# Fitting a nanobody to PrtN

A methionine near the C-terminus of pyocin activator protein PrtN, from Gammaproteobacteria, offers a flexible, oily side chain that two loops of a 117-residue starting nanobody reach together. Every structure and every effect on binding described here is computed, not measured.

Target sequence: MSAESSNAIDSEIPLGRLASIRARYGELLDLEQLADFYRYPSVHAVRKAHQRGTLPVKLHRFPRKTGFYAKAEDVAKSVDDMIDV

Starting nanobody: DVQLVESGGGVVQPGGSLRLSCVASGYTLIGSIMGWYRQAPGKEREKVAHIDPFDLTVYADSAKGRFTISRDESKNTVYLQMNSLRPEDTAAYYCRAFQFPRGTEYWGQGTLVTVSS

In silico complex, binder last:
């Protein structure tokens, strides 16, 4: 929480973004949470995006969890990749 | 149809203030990464500020301490409050957005800011 960087537009943001995603959604996001974050109109739209290869993040199955999930770190990276690439 | 419409530009004296507005069509634009850029005559377009889905903001050095970017999702609008304006802030100001979910880039038409005595 010290001095801000003078010449870097994005230098202080990456850690805050992942922490914000984790605070809202946890370590893993289910399809409903992905729809909320990326502004898909429904879980069905998320599934269709996955089938079409246009979902910005990879889906996984995890032990002891039903269904598919994305990692919070991958969601944060997808936003970072949009910003000023 | 995707639209970003800027307003609020004008002519102002040095030290003055202006508030720019950018109205975004639909929640997939307003909820994503949005920013303000500017281009002075004969210069390259440069970033002024951006705001991310969690309202985390980043400013160019030239804007820090003088400009504030903010977002009101209920109005589908992003603002740039510009204070302590200087002649070198004279430029066309453009709203930029990356439409969720894929991050497709869009630009507004621009609004002109002239800072002159």
């Amino acid at each position: 929480m010290s001095a801000e960087s003078s010449n870097a537009i994005d230098s202080e943001i990456p850690l805050g973004r992942l922490a914000s995603i984790r605070a809202r959604y946890g370590e893993l996001l289910d399809l409903e949470q992905l729809a909320d974050f990326y502004r898909y109109p429904s879980v069905h739209a998320v599934r269709k995006a996955h089938q079409r290869g246009t979902l910005p993040v990879k889906l996984h199955r995890f032990p002891r969890k039903t269904g598919f999930y994305a990692k919070a770190e991958d969601v944060a990276k997808s936003v970072d990749d949009m910003i000023d690439v | 149809d995707v639209q970003l419409v800027e307003s609020g530009g004008g002519v102002v004296q040095p030290g003055g203030s202006l508030r720019l507005s950018c109205v975004a069509s639909g929640y997939t634009l307003i909820g994503s990464i949005m920013g303000w850029y500017r281009q002075a005559p004969g210069k390259e377009r440069e970033k002024v500020a951006h705001i991310d889905p969690f309202d985390l903001t980043v400013y160019a050095d030239s804007a820090k301490g003088r400009f504030t970017i903010s977002r009101d999702e209920s109005k589908n609008t992003v603002y740039l409050q510009m204070n302590s304006l200087r002649p070198e802030d004279t430029a066309a100001y453009y709203c930029r957005a990356f439409q969720f979910p894929r991050g497709t880039e869009y630009w507004g038409q621009g609004t002109l800011v002239t800072v002159s005595s």

Numbering is sequential along each chain, not by an antibody scheme. That methionine is the target's Met82, flanked by Val79 and Ile83. The nanobody also meets the target's Phe37 to Tyr40 stretch and a helix bearing Arg17 and Arg24. Mutations are always in the nanobody, and each variant is built on and compared with the incumbent, the best design so far.

## Variant 1

Q: In CDR1, Ile33 touches the target's Val79, Met82 and Ile83; Pro53 in CDR2 touches its Phe37, and Pro101 in CDR3 its Tyr38 and Tyr40. What do I33L, P53M and P101A do?

A: Predicted affinity is much higher, and this becomes the incumbent. Leu33 and Met53 keep their partners, while Ala101 keeps only Tyr40. The pose shifts: the binder's Tyr27 leaves the target's Arg39, Arg96 hydrogen-bonds to the Met82 backbone, and Phe100 gains Pro56 and Ser78. Removing prolines may let the loops settle, but no single mutation can be credited.

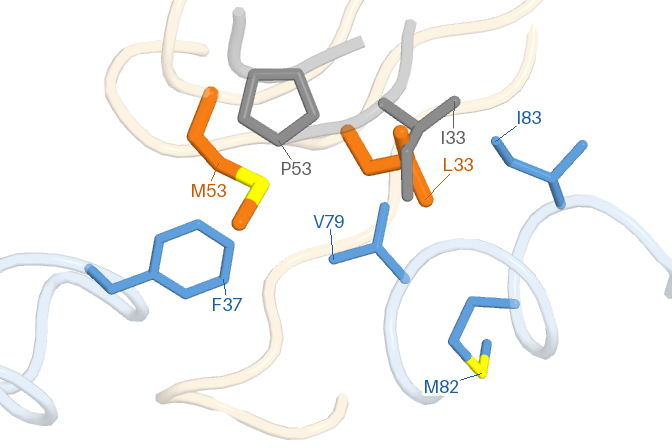
I33L and P53M beside Phe37, Val79, Met82 and Ile83, with old side chains gray, new ones orange and target residues blue. Throughout, dashed lines are the polar contacts of just the one model drawn; the description keeps to bonds found in a majority of the models.

## Variant 2

Q: Leu56 in CDR2 rests against the target's Arg17, and Phe98 in CDR3 against its Met82. How do L56G and F98W fare?

A: The variant comes out far behind in the prediction, with no reliable pose. Glycine removes a side chain and tryptophan may crowd Met82; either could be responsible.

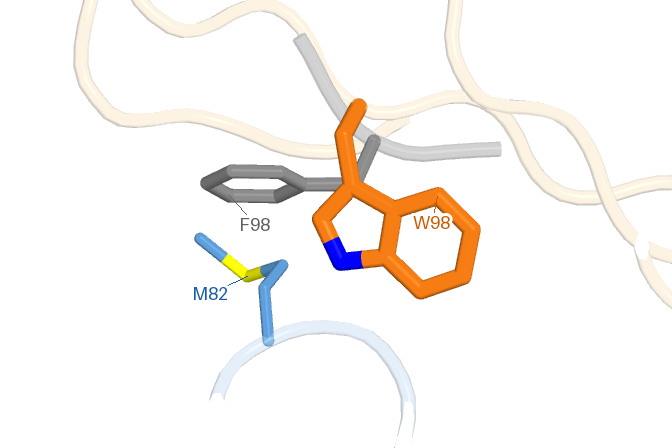
F98W beside the target's Met82.

## Variant 3

Q: The binder's Phe100 lies among the target's Tyr38, Pro56, Ser78, Val79 and Met82. What follows from F100P?

A: It is predicted to weaken binding greatly. Proline gains Tyr40, including a backbone hydrogen bond, but loses Ser78 and Val79. Its small ring probably cannot fill this largely hydrophobic pocket.

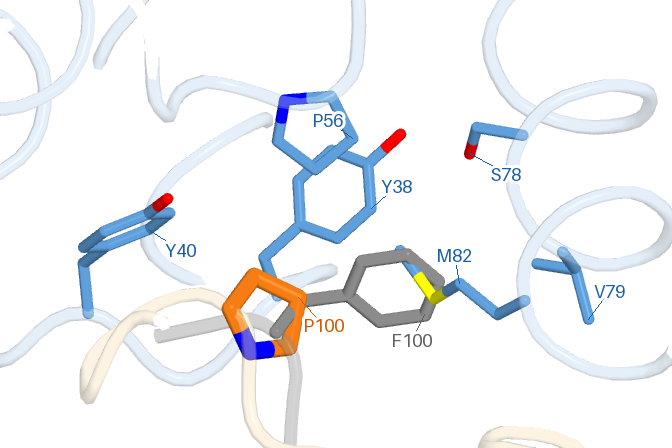
F100P with the target's Tyr38, Tyr40, Pro56, Ser78, Val79 and Met82.

## Variant 4

Q: Arg96 in CDR3 hydrogen-bonds to the backbone of the target's Met82. What does R96V do?

A: Predicted affinity is much lower. Valine makes no lasting contact with the target. Arginine's long reach and ability to donate a hydrogen bond to a carbonyl near the helix end probably explain the difference.

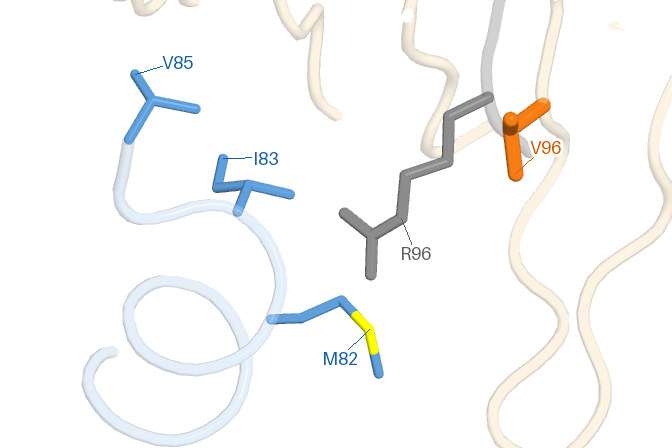
R96V near the target's Met82, Ile83 and Val85.

## Variant 5

Q: Leu33 covers the target's Val79, Met82 and Ile83, Met53 meets its Phe37, and Val58 in CDR2 grazes its Arg17. What about L33D, M53Y and V58L?

A: Together they are predicted to weaken binding severely, and no dependable pose emerges. Placing a charged aspartate on a hydrophobic patch is a plausible cause, though it is not tested alone.

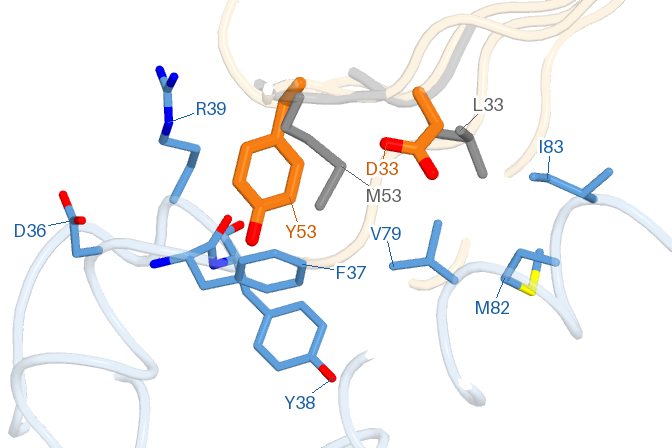
M53Y and L33D, laid onto the earlier design's pose, near the target's Phe37, Val79, Met82 and Ile83.

## Variant 6

Q: Gly31 in CDR1 brushes the target's Arg39, Met53 touches its Phe37, and Arg96 bonds to its Met82 backbone. How do G31E, M53P and R96K compare?

A: This combination falls far behind in the prediction and cannot be placed with confidence. Lysine keeps the charge but may not reproduce arginine's hydrogen bond; the added glutamate or restored proline could also contribute.

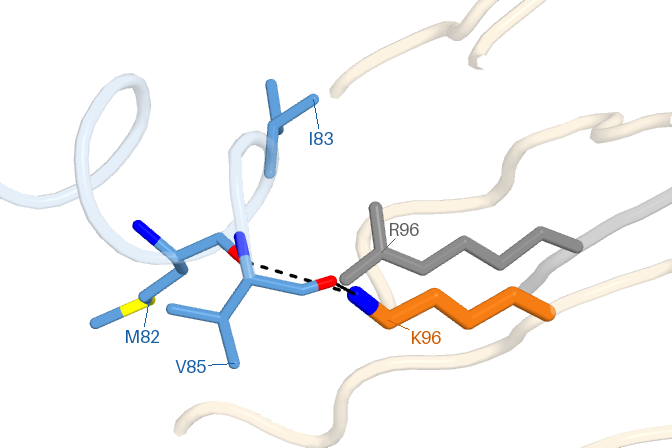
R96K near the target's Met82, Ile83 and Val85.

## Variant 7

Q: His50 in CDR2 touches the target's Ile83, while Glu105 in CDR3 has no regular partner. What do H50W and E105F bring?

A: Predicted affinity is lower. Trp50 adds a hydrogen bond to the Ile83 backbone, and Phe105 reaches the target's Met82 and Val85. However, the binder's Leu33 loses Ile83 and Arg96 loses its bond, suggesting that the new bulk displaces more useful contacts.

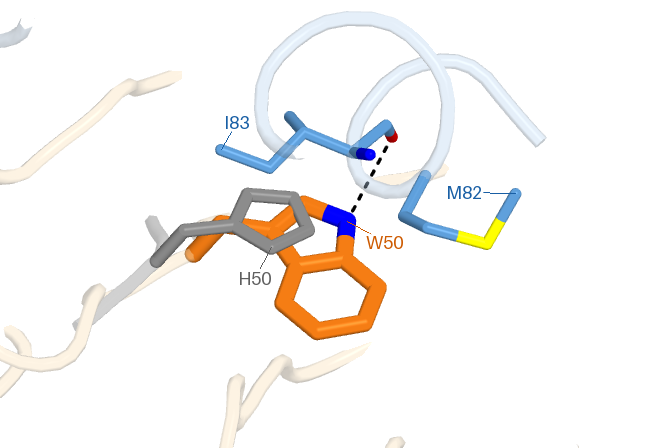
H50W beside the target's Met82 and Ile83.

## Variant 8

Q: Ile30 in CDR1 grazes the target's Arg39, Phe54 in CDR2 meets its Arg24 and Phe37, and Phe100 occupies the pocket by its Tyr38. What results from I30L, F54M and F100L?

A: Predicted affinity is about the same, so the incumbent stays. Leu30 still only grazes Arg39, Met54 adds the target's Ser20 and Ile21, and Leu100 loses its Pro56. A gain and a loss may be cancelling.

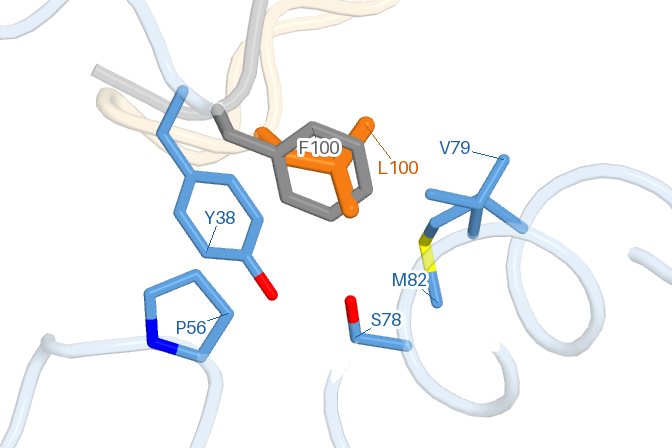
F100L among the target's Tyr38, Pro56, Ser78, Val79 and Met82.

## Variant 9

Q: With Ile30 skimming the target's Arg39 and Arg96 bonded to its Met82 backbone, how do I30L and R96H fare?

A: The pair comes out far behind in the prediction. Leu30 sits more firmly against Arg39, but His96 has no stable contact. Given variant 4, losing arginine's reach is the likelier cause.

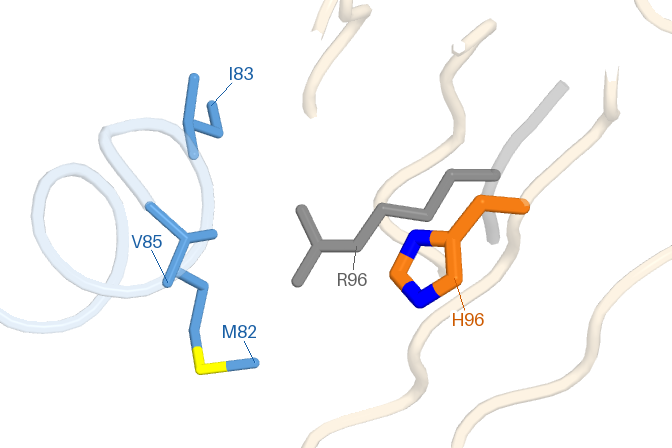
R96H near the target's Met82, Ile83 and Val85.

## Variant 10

Q: The binder's Phe54 leans on the target's Arg24 and Phe37. What does F54I do?

A: It is predicted to strengthen binding and joins the incumbent. Isoleucine keeps both partners and adds the target's Ser20. An aliphatic chain may fit here better than a flat ring; touching Ser20 is not enough, since several losing variants do so too.

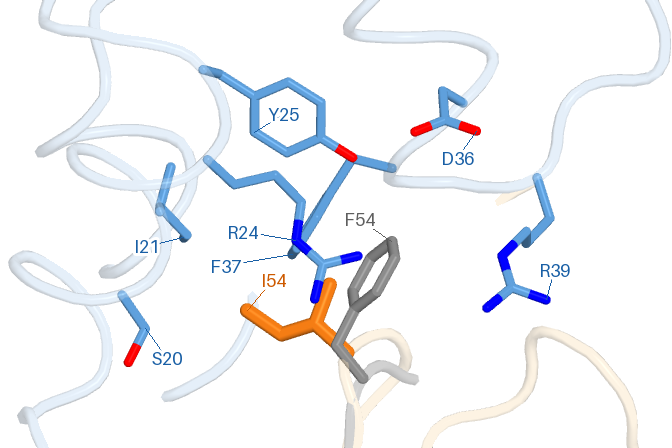
F54I near the target's Ser20, Ile21, Arg24 and Phe37.

## Variant 11

Q: Phe100 still contacts the target's Tyr38, Pro56, Ser78, Val79 and Met82. What happens with F100L alone?

A: Predicted affinity is far lower. Leucine touches the same residues, so the contacts do not explain the drop. It may fill the pocket less fully, a cost perhaps masked by the different neighbours in variant 8.

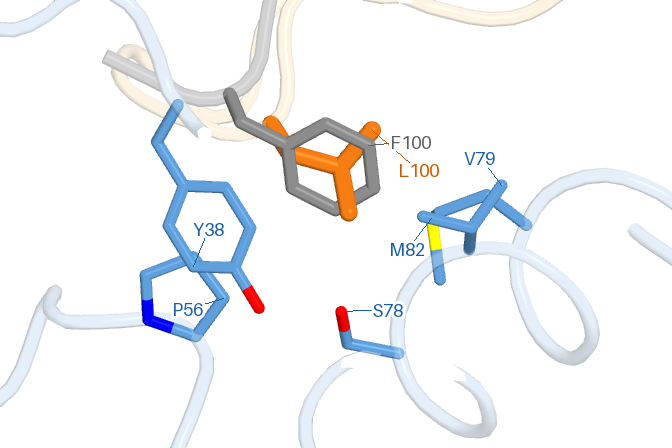
F100L with the target's Tyr38, Pro56, Ser78, Val79 and Met82.

## Variant 12

Q: Ile54 touches the target's Ser20, Arg24 and Phe37, Phe98 its Met82, and Phe100 the pocket by its Tyr38. What about I54V, F98I and F100Y?

A: They are predicted to weaken binding sharply. Val54 and Ile98 keep their partners, but the pose shifts and Tyr100 leaves the pocket for the target's Arg39 and Tyr40. The binder's framework also loses its hold on Ile83. The pocket may not accommodate a hydroxyl, although the other mutations could share the blame.

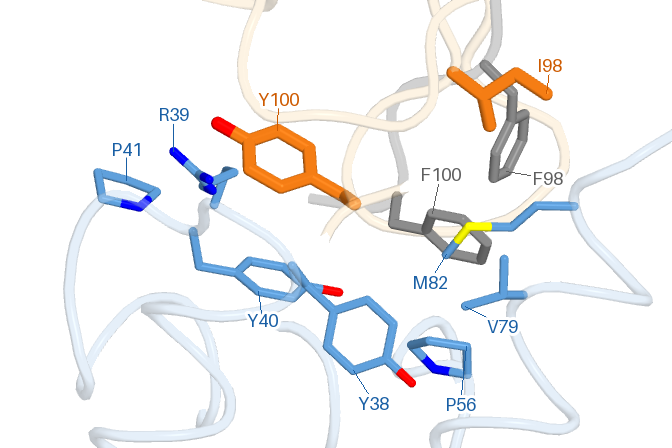
F100Y and F98I near the target's Tyr38, Arg39, Tyr40 and Met82.

## Variant 13

Q: The binder's Ala101 rests on the target's Tyr40. How does A101L compare?

A: It comes out behind in the prediction. Leucine keeps Tyr40 and adds the target's Pro41, but the binder's Arg71 now lies near the target's Arg39. Repulsion between these like charges may outweigh the extra packing.

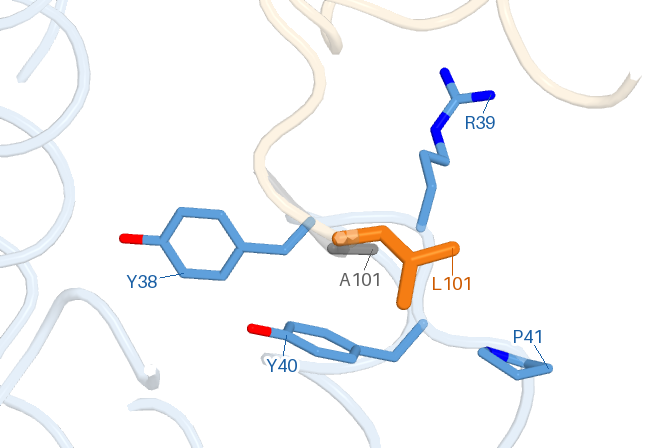
A101L beside the target's Tyr38, Arg39, Tyr40 and Pro41.

## Variant 14

Q: Phe98 and Phe100 both touch the target's Met82, with Phe100 also occupying the adjoining pocket. What do F98L and F100Q do?

A: Predicted affinity is much lower, and the pose is uncertain. Both rings disappear, and polar glutamine probably suits the pocket poorly, though the effects cannot be separated.

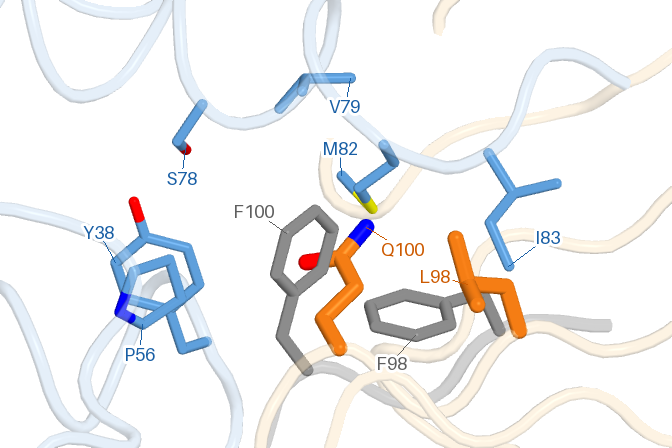
F100Q and F98L near the target's Tyr38, Pro56, Val79 and Met82.

## Variant 15

Q: Gly31 brushes the target's Arg39, and Leu56 touches its Gly16 and Arg17. What follows from G31N and L56V?

A: The pair comes out ahead in the prediction and is carried forward. Asn31 still only brushes Arg39, Val56 keeps just Arg17, and the binder's Ile54 gains the target's Ile21. A smaller residue at 56 might let CDR2 sit closer, but neither mutation is isolated.

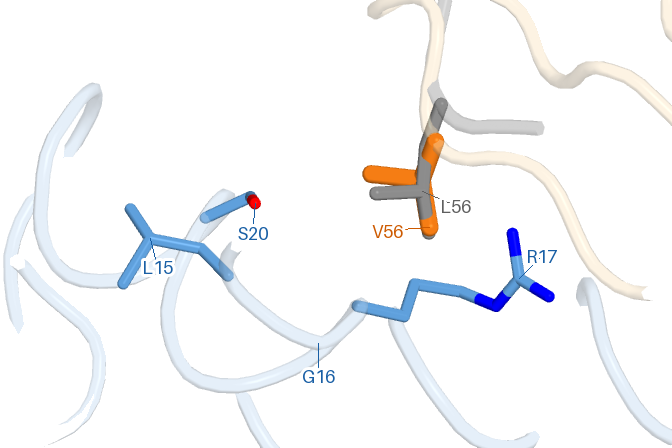
L56V near the target's Leu15, Gly16, Arg17 and Ser20.

## Variant 16

Q: Ser32 in CDR1 makes no lasting contact with the target. What does S32A do?

A: Predicted affinity is essentially unchanged, and the incumbent stays. Alanine is likewise out of contact. The neighbouring Asn31 gains a hydrogen bond to the target's Arg39, without evident benefit.

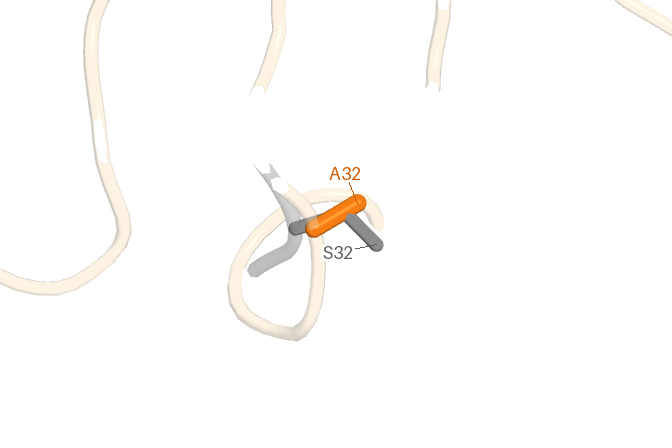
S32A, with no target residue close enough to be drawn.

## Variant 17

Q: Met34 in CDR1 and Gly103 in CDR3 lack regular partners, while Val58 grazes the target's Arg17 and Ile83. How do M34T, V58T and G103N fare?

A: They come out level in the prediction and are not kept. Thr34 stays out of contact, Asn103 skims the target's Thr54, and Thr58 and Asn31 hydrogen-bond to its Arg17 and Arg39, respectively. Such peripheral bonds may merely replace bonds to water.

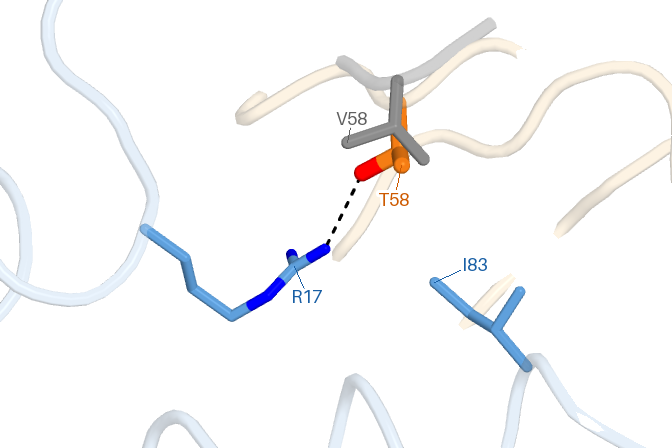
V58T near the target's Arg17 and Ile83.

## Variant 18

Q: Val58 remains in light contact with the target's Arg17 and Ile83. What about V58T alone?

A: Predicted affinity holds about steady, leaving the incumbent in place. Threonine only grazes the same residues, and the binder's Lys47 loses contact with Ile83. This edge position seems to accept either similarly shaped side chain.

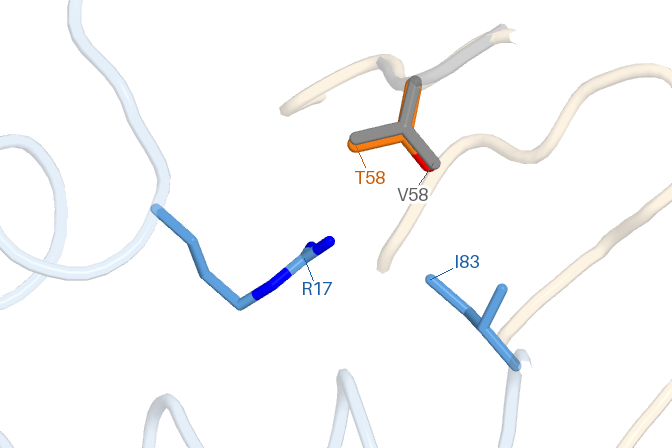
V58T beside the target's Arg17 and Ile83.

## The best design

Variant 15 is the best overall, carrying G31N, I33L, P53M, F54I, L56V and P101A. Its predicted affinity is much higher than the starting nanobody's, and its interface is modelled with confidence.

Final sequence: DVQLVESGGGVVQPGGSLRLSCVASGYTLINSLMGWYRQAPGKEREKVAHIDMIDVTVYADSAKGRFTISRDESKNTVYLQMNSLRPEDTAAYYCRAFQFARGTEYWGQGTLVTVSS

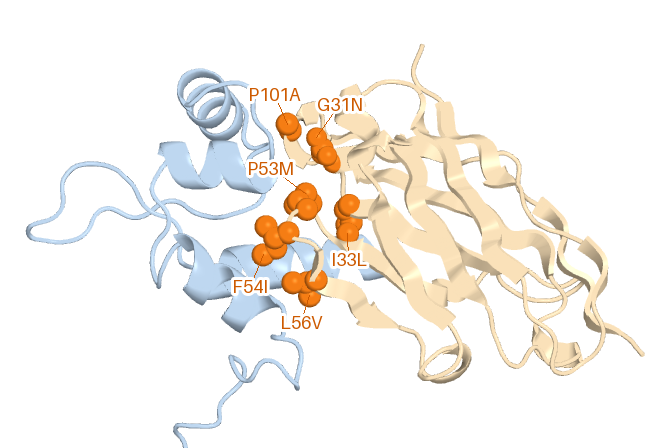
The final complex, with the target pale blue, the binder pale orange and side chains that differ from the start as orange spheres.

## What PrtN wants from a binder

The predictions favor hydrophobic cover for the target's Val79, Met82 and Ile83, supplied by the binder's Leu33 and Phe98, with Phe100 in the pocket by Tyr38. They also favor Arg96 reaching the Met82 backbone. Single mutations give the clearest support for keeping Phe100 and Arg96.

In CDR2, they favor isoleucine over phenylalanine at 54, against the target's Ser20, Ile21, Arg24 and Phe37. Met53 on the target's Phe37 and Arg39, and Val56 on its Arg17, arrive only in combinations. Modelled polar contacts, untested by mutation, complete the site: the binder's Asp52 and Lys47 form salt bridges with Arg17 and Asp84, respectively, and its Tyr37 bonds to the Ile83 backbone.

The predictions disfavor replacing Arg96, shrinking Phe100 or enlarging Ala101 to leucine. Less certainly, they argue against charged or polar groups in the hydrophobic core and extra bulk around the target's Met82 and Ile83. Added hydrogen bonds at the rim bring no clear predicted gain.